The target is a phage protein.

Target sequence: MLDLTAINANLYQIKMADGETLTLKRPTQALFESIIKIGELSKNSTDSKVMEQVMEIFCRILNRNTSNKSFTLGELQDDYDFTVALMVIGDYMKYYADEITAKVNFQVAQ

Starting nanobody, numbered sequentially along the chain: QVQLVESGGGLVQAEGSLRLSCLVSGDIESYLFIGWYRQAPGKQREFVARIIFNVIINYADSVRGRFTISKDNSKKTLYLQMGSLQPEDTAVYYCRLLGNNPYWGQGTQVTVSS

Here is the predicted structure of the unmutated complex.
Amino acid sequence: MLDLTAINANLYQIKMADGETLTLKRPTQALFESIIKIGELSKNSTDSKVMEQVMEIFCRILNRNTSNKSFTLGELQDDYDFTVALMVIGDYMKYYADEITAKVNFQVAQ
Amino acid sequence: QVQLVESGGGLVQAEGSLRLSCLVSGDIESYLFIGWYRQAPGKQREFVARIIFNVIINYADSVRGRFTISKDNSKKTLYLQMGSLQPEDTAVYYCRLLGNNPYWGQGTQVTVSS
């Protein structure tokens, strides 16, 4: 039996720099596709463009919150550097890994 | 500070195989955006394969099905297993970590003779 209450349980949580805890919904298909496309644009000569894309994706992830908060890229660039954004994206994706692994690496058997 | 050292290149005949290695300083499991790029003579450097967030593996279309990327955390090494090599695969291959200080090594030459 499909249990729909499990779909909305155990959402990702992050403690923000100001100490507030934020609950984030699963990535949309569009957000997921944007994340995997980061590497496809990354040539050595466009590192600043890749860094901007990482910060934009970080912003979109935080705007998946359930608290009606709206984040802007400028605010996040003022508060967080690129390495922090990578850590958050990675942890968010790892938290939802079963769904992401099934979509991306299902046939690879790793 | 990160150091990336590529090895395993060489001369091989068409349809042959090579395995490239990239020795990485520190804990390779912590590197969330690492992969292989190549540059053929007279061409732009191009993406080959990468591991993203330890779970997402991407290949360039030109190598899909022939190349396999992997990591060995105990040896702090990223690998590229290259099979069914063709003259078009001739290039300098680079390991790359994307971060605040993007880094390219000296690369390792792969030459595929017909």

All structures and binding outcomes described here are computed predictions, not measurements.

The first candidate, Phe33Asn/Phe53Leu/Ile56Tyr, alters CDR1 and CDR2 of the starting nanobody, which is the initial template and has no reliable placement on the target. This variant is predicted to bind less strongly. It cannot be placed either, so contacts offer no explanation.

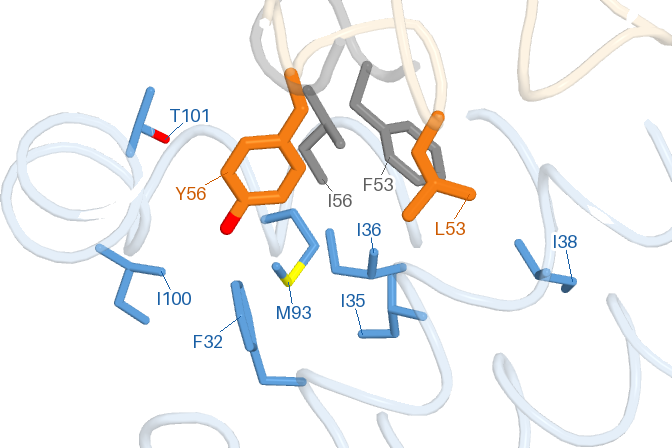
Phe53Leu and Ile56Tyr with target Ile35, Ile36 and Ile38; in all close-ups, old side chains are gray, new ones orange and target residues blue. The close-ups each come from a single predicted structure, whose polar contacts are dashed; only those that persist from model to model count as bonds in the text.

Glu29Ser/Asn58Thr changes CDR1 and CDR2 of the same unplaced template. Once it is made, the predicted interaction is greatly strengthened, and the candidate becomes the template. A defined complex emerges, with Thr58 against target Gly39 and Lys43 and Ser29 grazing target Met87. Threonine may fit this helix surface better, or shedding a negative charge may help.

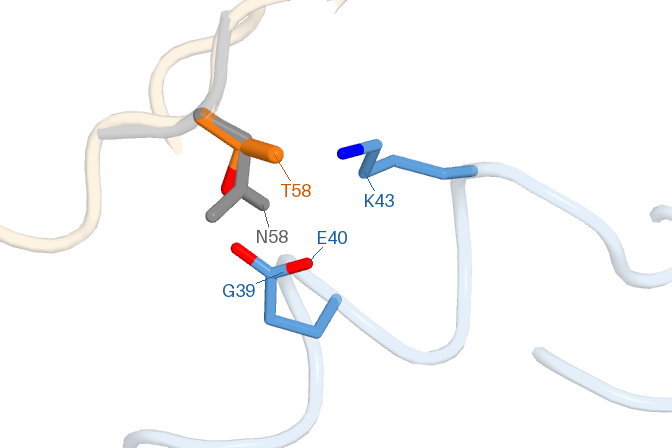
Asn58Thr with target Gly39, Glu40 and Lys43, the old binder overlaid on the new pose.

Phe53Trp enlarges a CDR2 ring that lies on a nonpolar target patch of Ile35, Ile38, Leu86, Ile89, Gly90 and Met93. Under this variant, the interaction is expected to be disfavoured. The placement becomes uncertain, perhaps because this template accommodates the larger ring poorly.

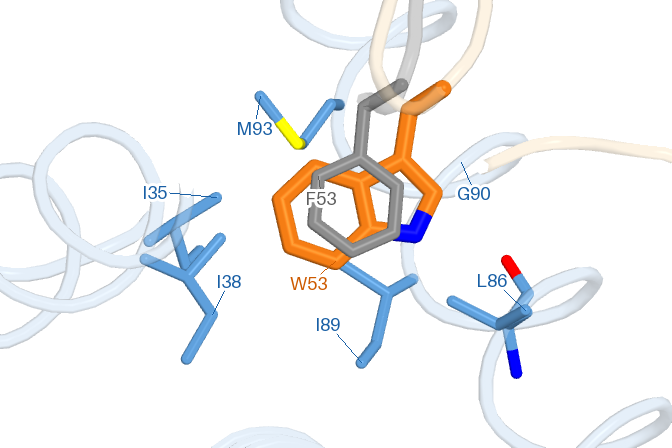
Phe53Trp with target Ile35, Ile38, Leu86 and Ile89.

Arg96Tyr/Leu98Ile/Asn100Glu changes CDR3, where Arg96 forms a salt bridge with target Asp47, Leu98 contacts target Asp47, Met51 and Phe82, and Asn100 hydrogen-bonds to target Asp81, Phe82 and Thr83. The variant loses much predicted affinity and has no dependable binding mode. Tyrosine cannot form the salt bridge, and glutamate may be repelled by Asp81.

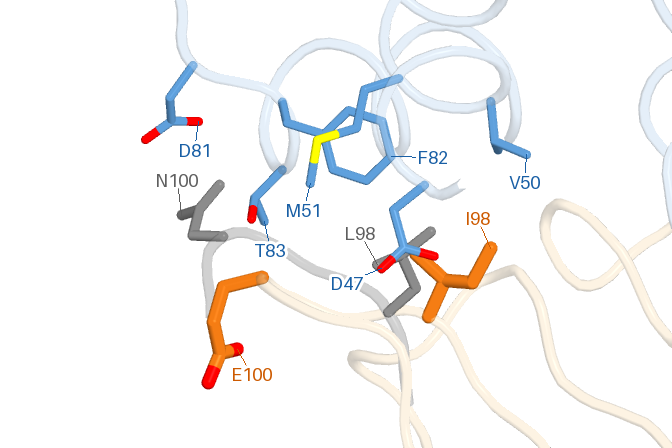
Leu98Ile and Asn100Glu with target Asp47, Met51, Asp81 and Phe82.

Ser30Asn/Phe53Trp/Asn101Arg spans all three CDRs. Ser30 grazes target Met87, Phe53 covers the nonpolar patch, and Asn101 has no persistent contact. The variant is predicted to bind more strongly and becomes the template. Trp53 keeps the patch and hydrogen-bonds to the backbone of target Leu86, while Asn30 and Arg101 brush target Met87 and Met51, respectively. Since Phe53Trp alone was unfavourable, any benefit from it apparently depends on the accompanying mutations.

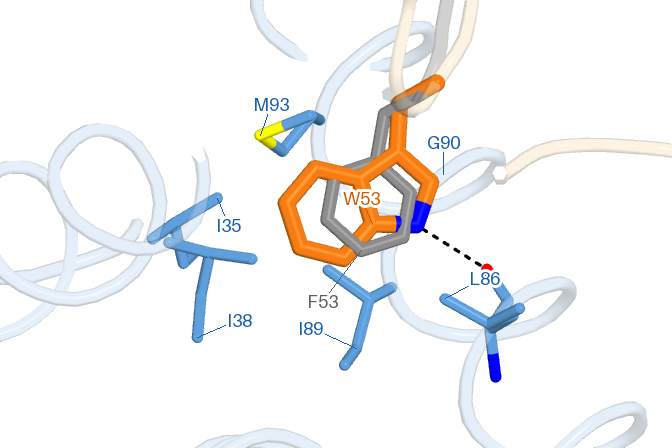
Phe53Trp with target Ile38, Leu86, Ile89 and Gly90.

Phe33Leu/Trp53Val/Arg96Tyr replaces Phe33, which rests on target Ser42, Val50 and Leu86, along with Trp53 on the patch and Arg96 opposite target Asp47. With these mutations, the modelled interaction is severely undermined, and no clear arrangement remains. Smaller side chains likely cover less nonpolar surface, compounding the loss of the charge pair.

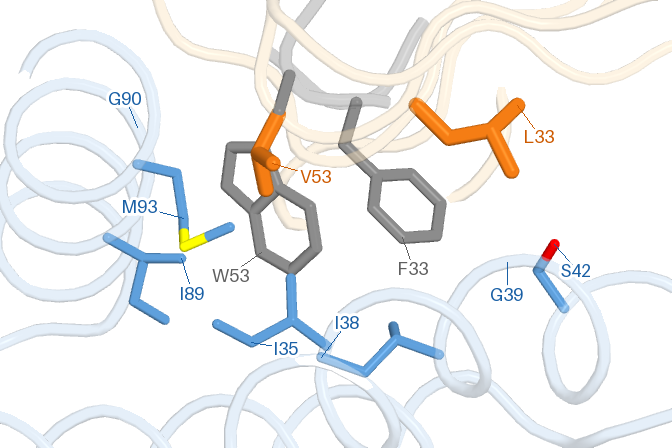
Trp53Val and Phe33Leu with target Ile35, Ile38, Ser42 and Ile89.

Phe33Met/Ile52Leu/Val55Ile changes Phe33 and two CDR2 residues: Ile52, against target Ile38, and Val55, at the edge of target Met93. Binding is predicted to be strongly disfavoured, and the complex is poorly defined. All three positions stay hydrophobic, suggesting that shape matters as well.

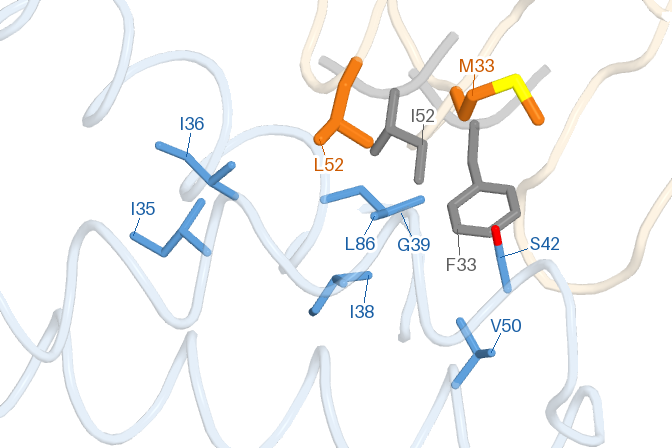
Phe33Met and Ile52Leu with target Ile38, Ser42, Val50 and Leu86.

In Leu32Phe/Gly99Pro/Asn100Ile, the outgoing Leu32 of CDR1 contacts target Leu86 and Met87, Gly99 skims target Met51, Phe82 and Thr83, and Asn100 hydrogen-bonds to target Asp81 and Phe82. The variant loses considerable computed affinity and cannot be positioned reliably. Isoleucine lacks the hydrogen-bonding amide, and proline may distort CDR3.

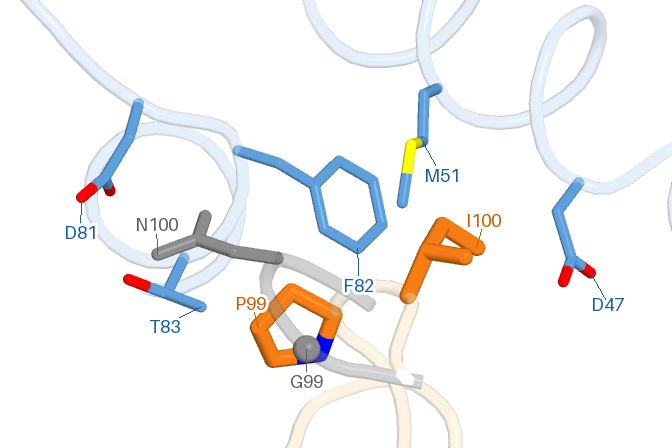
Asn100Ile and Gly99Pro with target Asp81, Phe82 and Thr83, the variant overlaid on the earlier pose.

Ile28Val shortens a CDR1 residue that has no lasting target contact. The variant is expected to bind more strongly and becomes the template. Val28 also stays clear, but binder Ser29 and Asn30 gain hydrogen bonds to target Thr83, and Thr58 settles against target Gly39. The effect seems indirect, possibly through a shift in the loop.

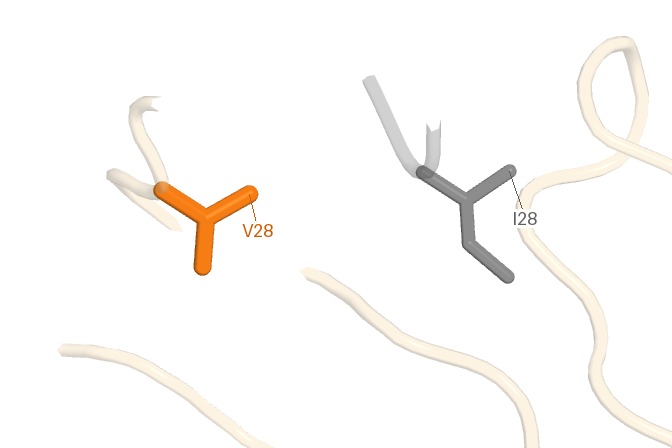
Ile28Val, with the old binder overlaid on the new pose and no target residue near enough to draw.

Ser29Gly/Ile52Pro/Trp53Tyr replaces the serine bonded to target Thr83, the isoleucine against target Ile38 and the tryptophan on the patch. Once these changes are made, the predicted interaction is greatly weakened, and the binder's orientation is unresolved. Glycine has no hydroxyl to offer, proline may reshape CDR2, and tyrosine may not reproduce the bond to the target backbone.

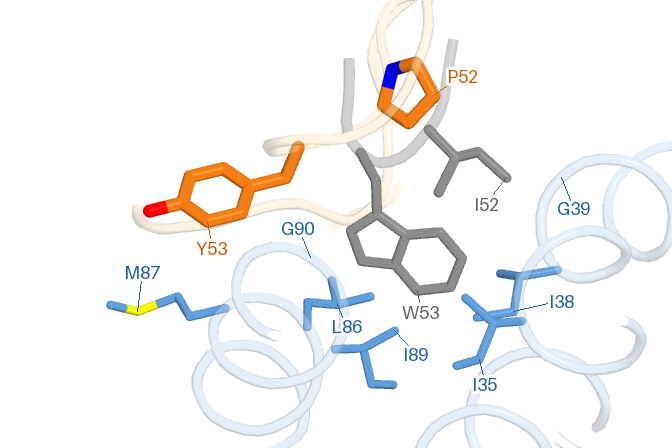
Trp53Tyr and Ile52Pro with target Ile35, Ile38, Leu86 and Ile89.

Trp53Gly/Tyr59Val removes the ring from the patch and changes a CDR2 residue whose backbone hydrogen-bonds to target Lys43. Under this variant, binding is expected to be heavily disfavoured. Gly53 only skims target Leu86 and Gly90, and Val59 only skims Lys43. Binder Asn30 and Phe33 gain packing, but hydrogen bonds to target Thr83 and Asp81 disappear. Uncovering the patch is a plausible main cost.

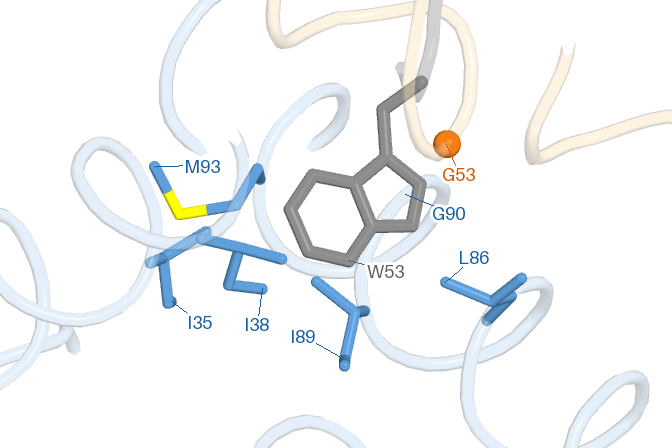
Trp53Gly with target Ile35, Ile38, Leu86 and Gly90.

Arg96Ser/Leu98Glu/Asn100Tyr replaces the CDR3 residues facing target Asp47, Met51, Phe82 and Asp81. The variant suffers a large loss of predicted affinity, leaving no well-defined complex. Removing the arginine and placing glutamate near Asp47 probably turns attraction into repulsion.

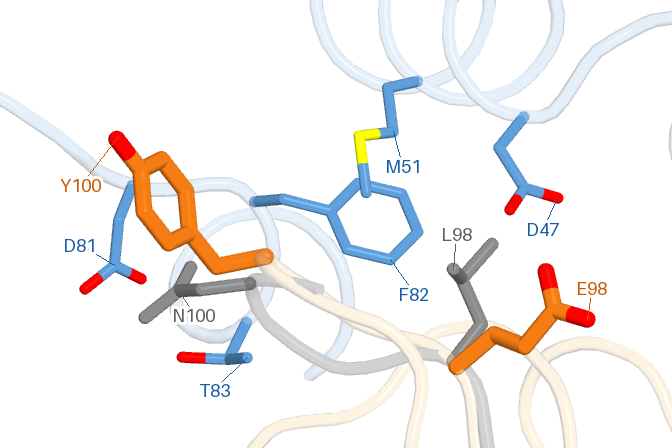
Leu98Glu and Asn100Tyr with target Asp47, Met51 and Asp81, the variant overlaid on the earlier pose.

Ile52Val/Thr58Arg alters the CDR2 contacts with target Ile38, Gly39 and Lys43. The variant is predicted to bind far less strongly. Val52 merely brushes target Gly39, while Arg58 forms a salt bridge with target Glu40. Binder Leu98 reaches target Val50, but Ser29, Asn30 and Arg50 lose contacts with target Thr83, Met87 and Ser42, respectively. The new charge pair seemingly cannot offset the poorer fit.

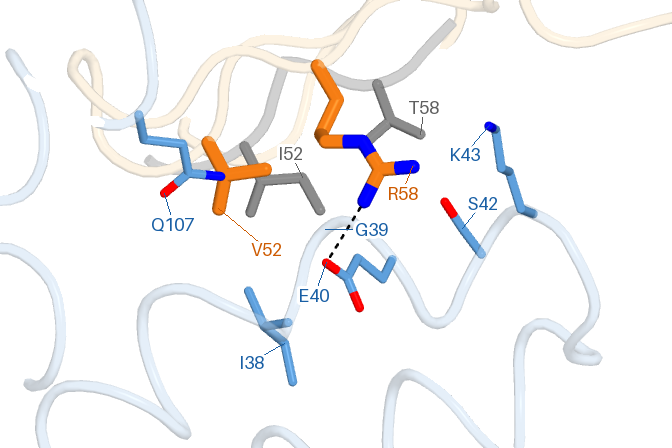
Thr58Arg and Ile52Val with target Ile38, Gly39, Glu40 and Lys43.

Phe33Ser/Arg50Tyr/Thr58Arg affects Phe33 on target Val50 and Leu86, Thr58 on target Gly39 and Lys43, and Arg50 of CDR2, which hydrogen-bonds to the side chain and backbone of target Ser42. With these mutations, the computed interaction is badly undermined, and the placement is uncertain. Nonpolar packing and hydrogen bonding are probably lost together.

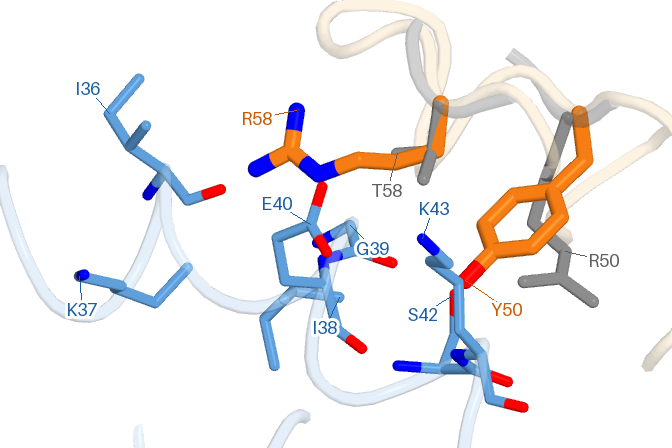
Thr58Arg and Arg50Tyr with target Gly39, Glu40, Ser42 and Lys43, the variant overlaid on the earlier pose.

Asn54Asp/Ile57Thr/Gly99Leu changes two CDR2 residues without stable contacts and the glycine skimming target Met51, Phe82 and Thr83. Under this variant, the interaction is predicted to be favoured, and it becomes the template. Asp54 and Thr57 remain off the target, and Leu99 makes the same light contacts. Binder Ser29 now rests on target Met87, while the CDR1 hydrogen bonds to target Thr83 vanish. These contacts do not readily explain the gain.

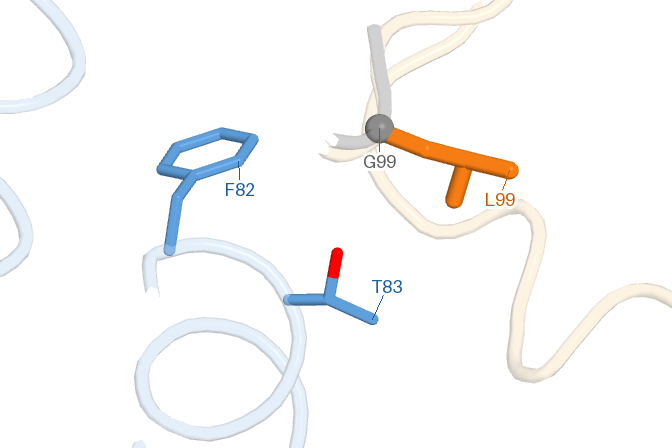
Gly99Leu with target Phe82 and Thr83.

Phe33Leu/Thr58Ile/Arg101His replaces Phe33 on target Ser42, Val50 and Leu86, Thr58, now hydrogen-bonded to the backbone of target Gly39, and Arg101, which grazes target Met51. The variant loses much modelled affinity. Leu33 makes only glancing contacts, and His101 still grazes Met51. Ile58 lies against target Gly39 and Glu40 without the hydrogen bond, and binder Tyr59 loses its bond to target Lys43. The missing ring and hydroxyl are likely contributors.

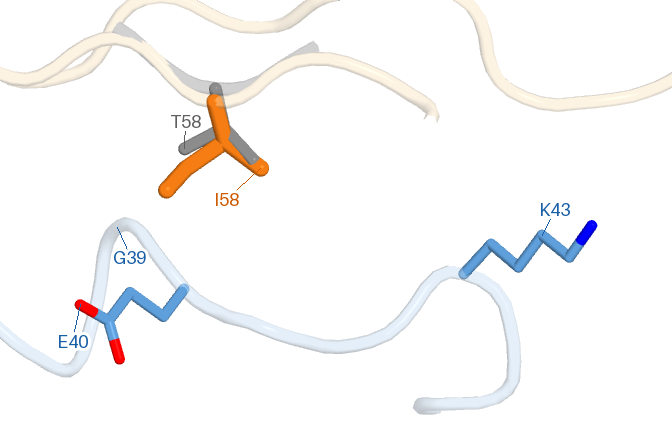
Thr58Ile with target Gly39, Glu40 and Lys43.

The best design carries Ile28Val/Glu29Ser/Ser30Asn/Phe53Trp/Asn54Asp/Ile57Thr/Asn58Thr/Gly99Leu/Asn101Arg. It has a confidently modelled interface and is predicted to bind far better than the starting nanobody.

Final sequence: QVQLVESGGGLVQAEGSLRLSCLVSGDVSNYLFIGWYRQAPGKQREFVARIIWDVITTYADSVRGRFTISKDNSKKTLYLQMGSLQPEDTAVYYCRLLLNRPYWGQGTQVTVSS

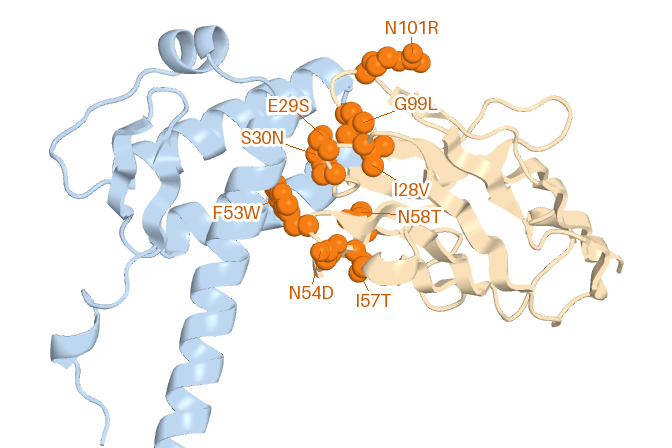
The final complex, with the target pale blue, the binder pale orange and side chains differing from the start as orange spheres.

On this largely helical site, the predictions favour a hydrophobic centre with well-matched polar contacts around it. Binder position 53 suits a large aromatic over target Ile35, Ile38, Leu86, Ile89 and Gly90, with tryptophan favoured only alongside other mutations. Binder Leu32, Phe33, Ile52, Ile56 and Leu98 extend the nonpolar cover, and the small polar Ser29 and Asn30 rest on target Met87.

Among the polar contacts, binder Arg96 supplies a positive charge for target Asp47, Asn100 an amide for target Asp81 and Thr83, Arg50 hydrogen bonds for target Ser42, and Thr58 a compact hydroxyl side chain for target Gly39. Target Lys43 meets the binder's Tyr59 backbone and framework Phe47 and Asp61, although binder Arg64 puts a like charge nearby.

The predictions argue against shrinking the aromatics at binder positions 33 and 53, removing Arg96, placing acids at 98 or 100, introducing proline at 52 or 99, and enlarging Thr58. These mutations were all tested in combinations, so their individual costs remain inferred.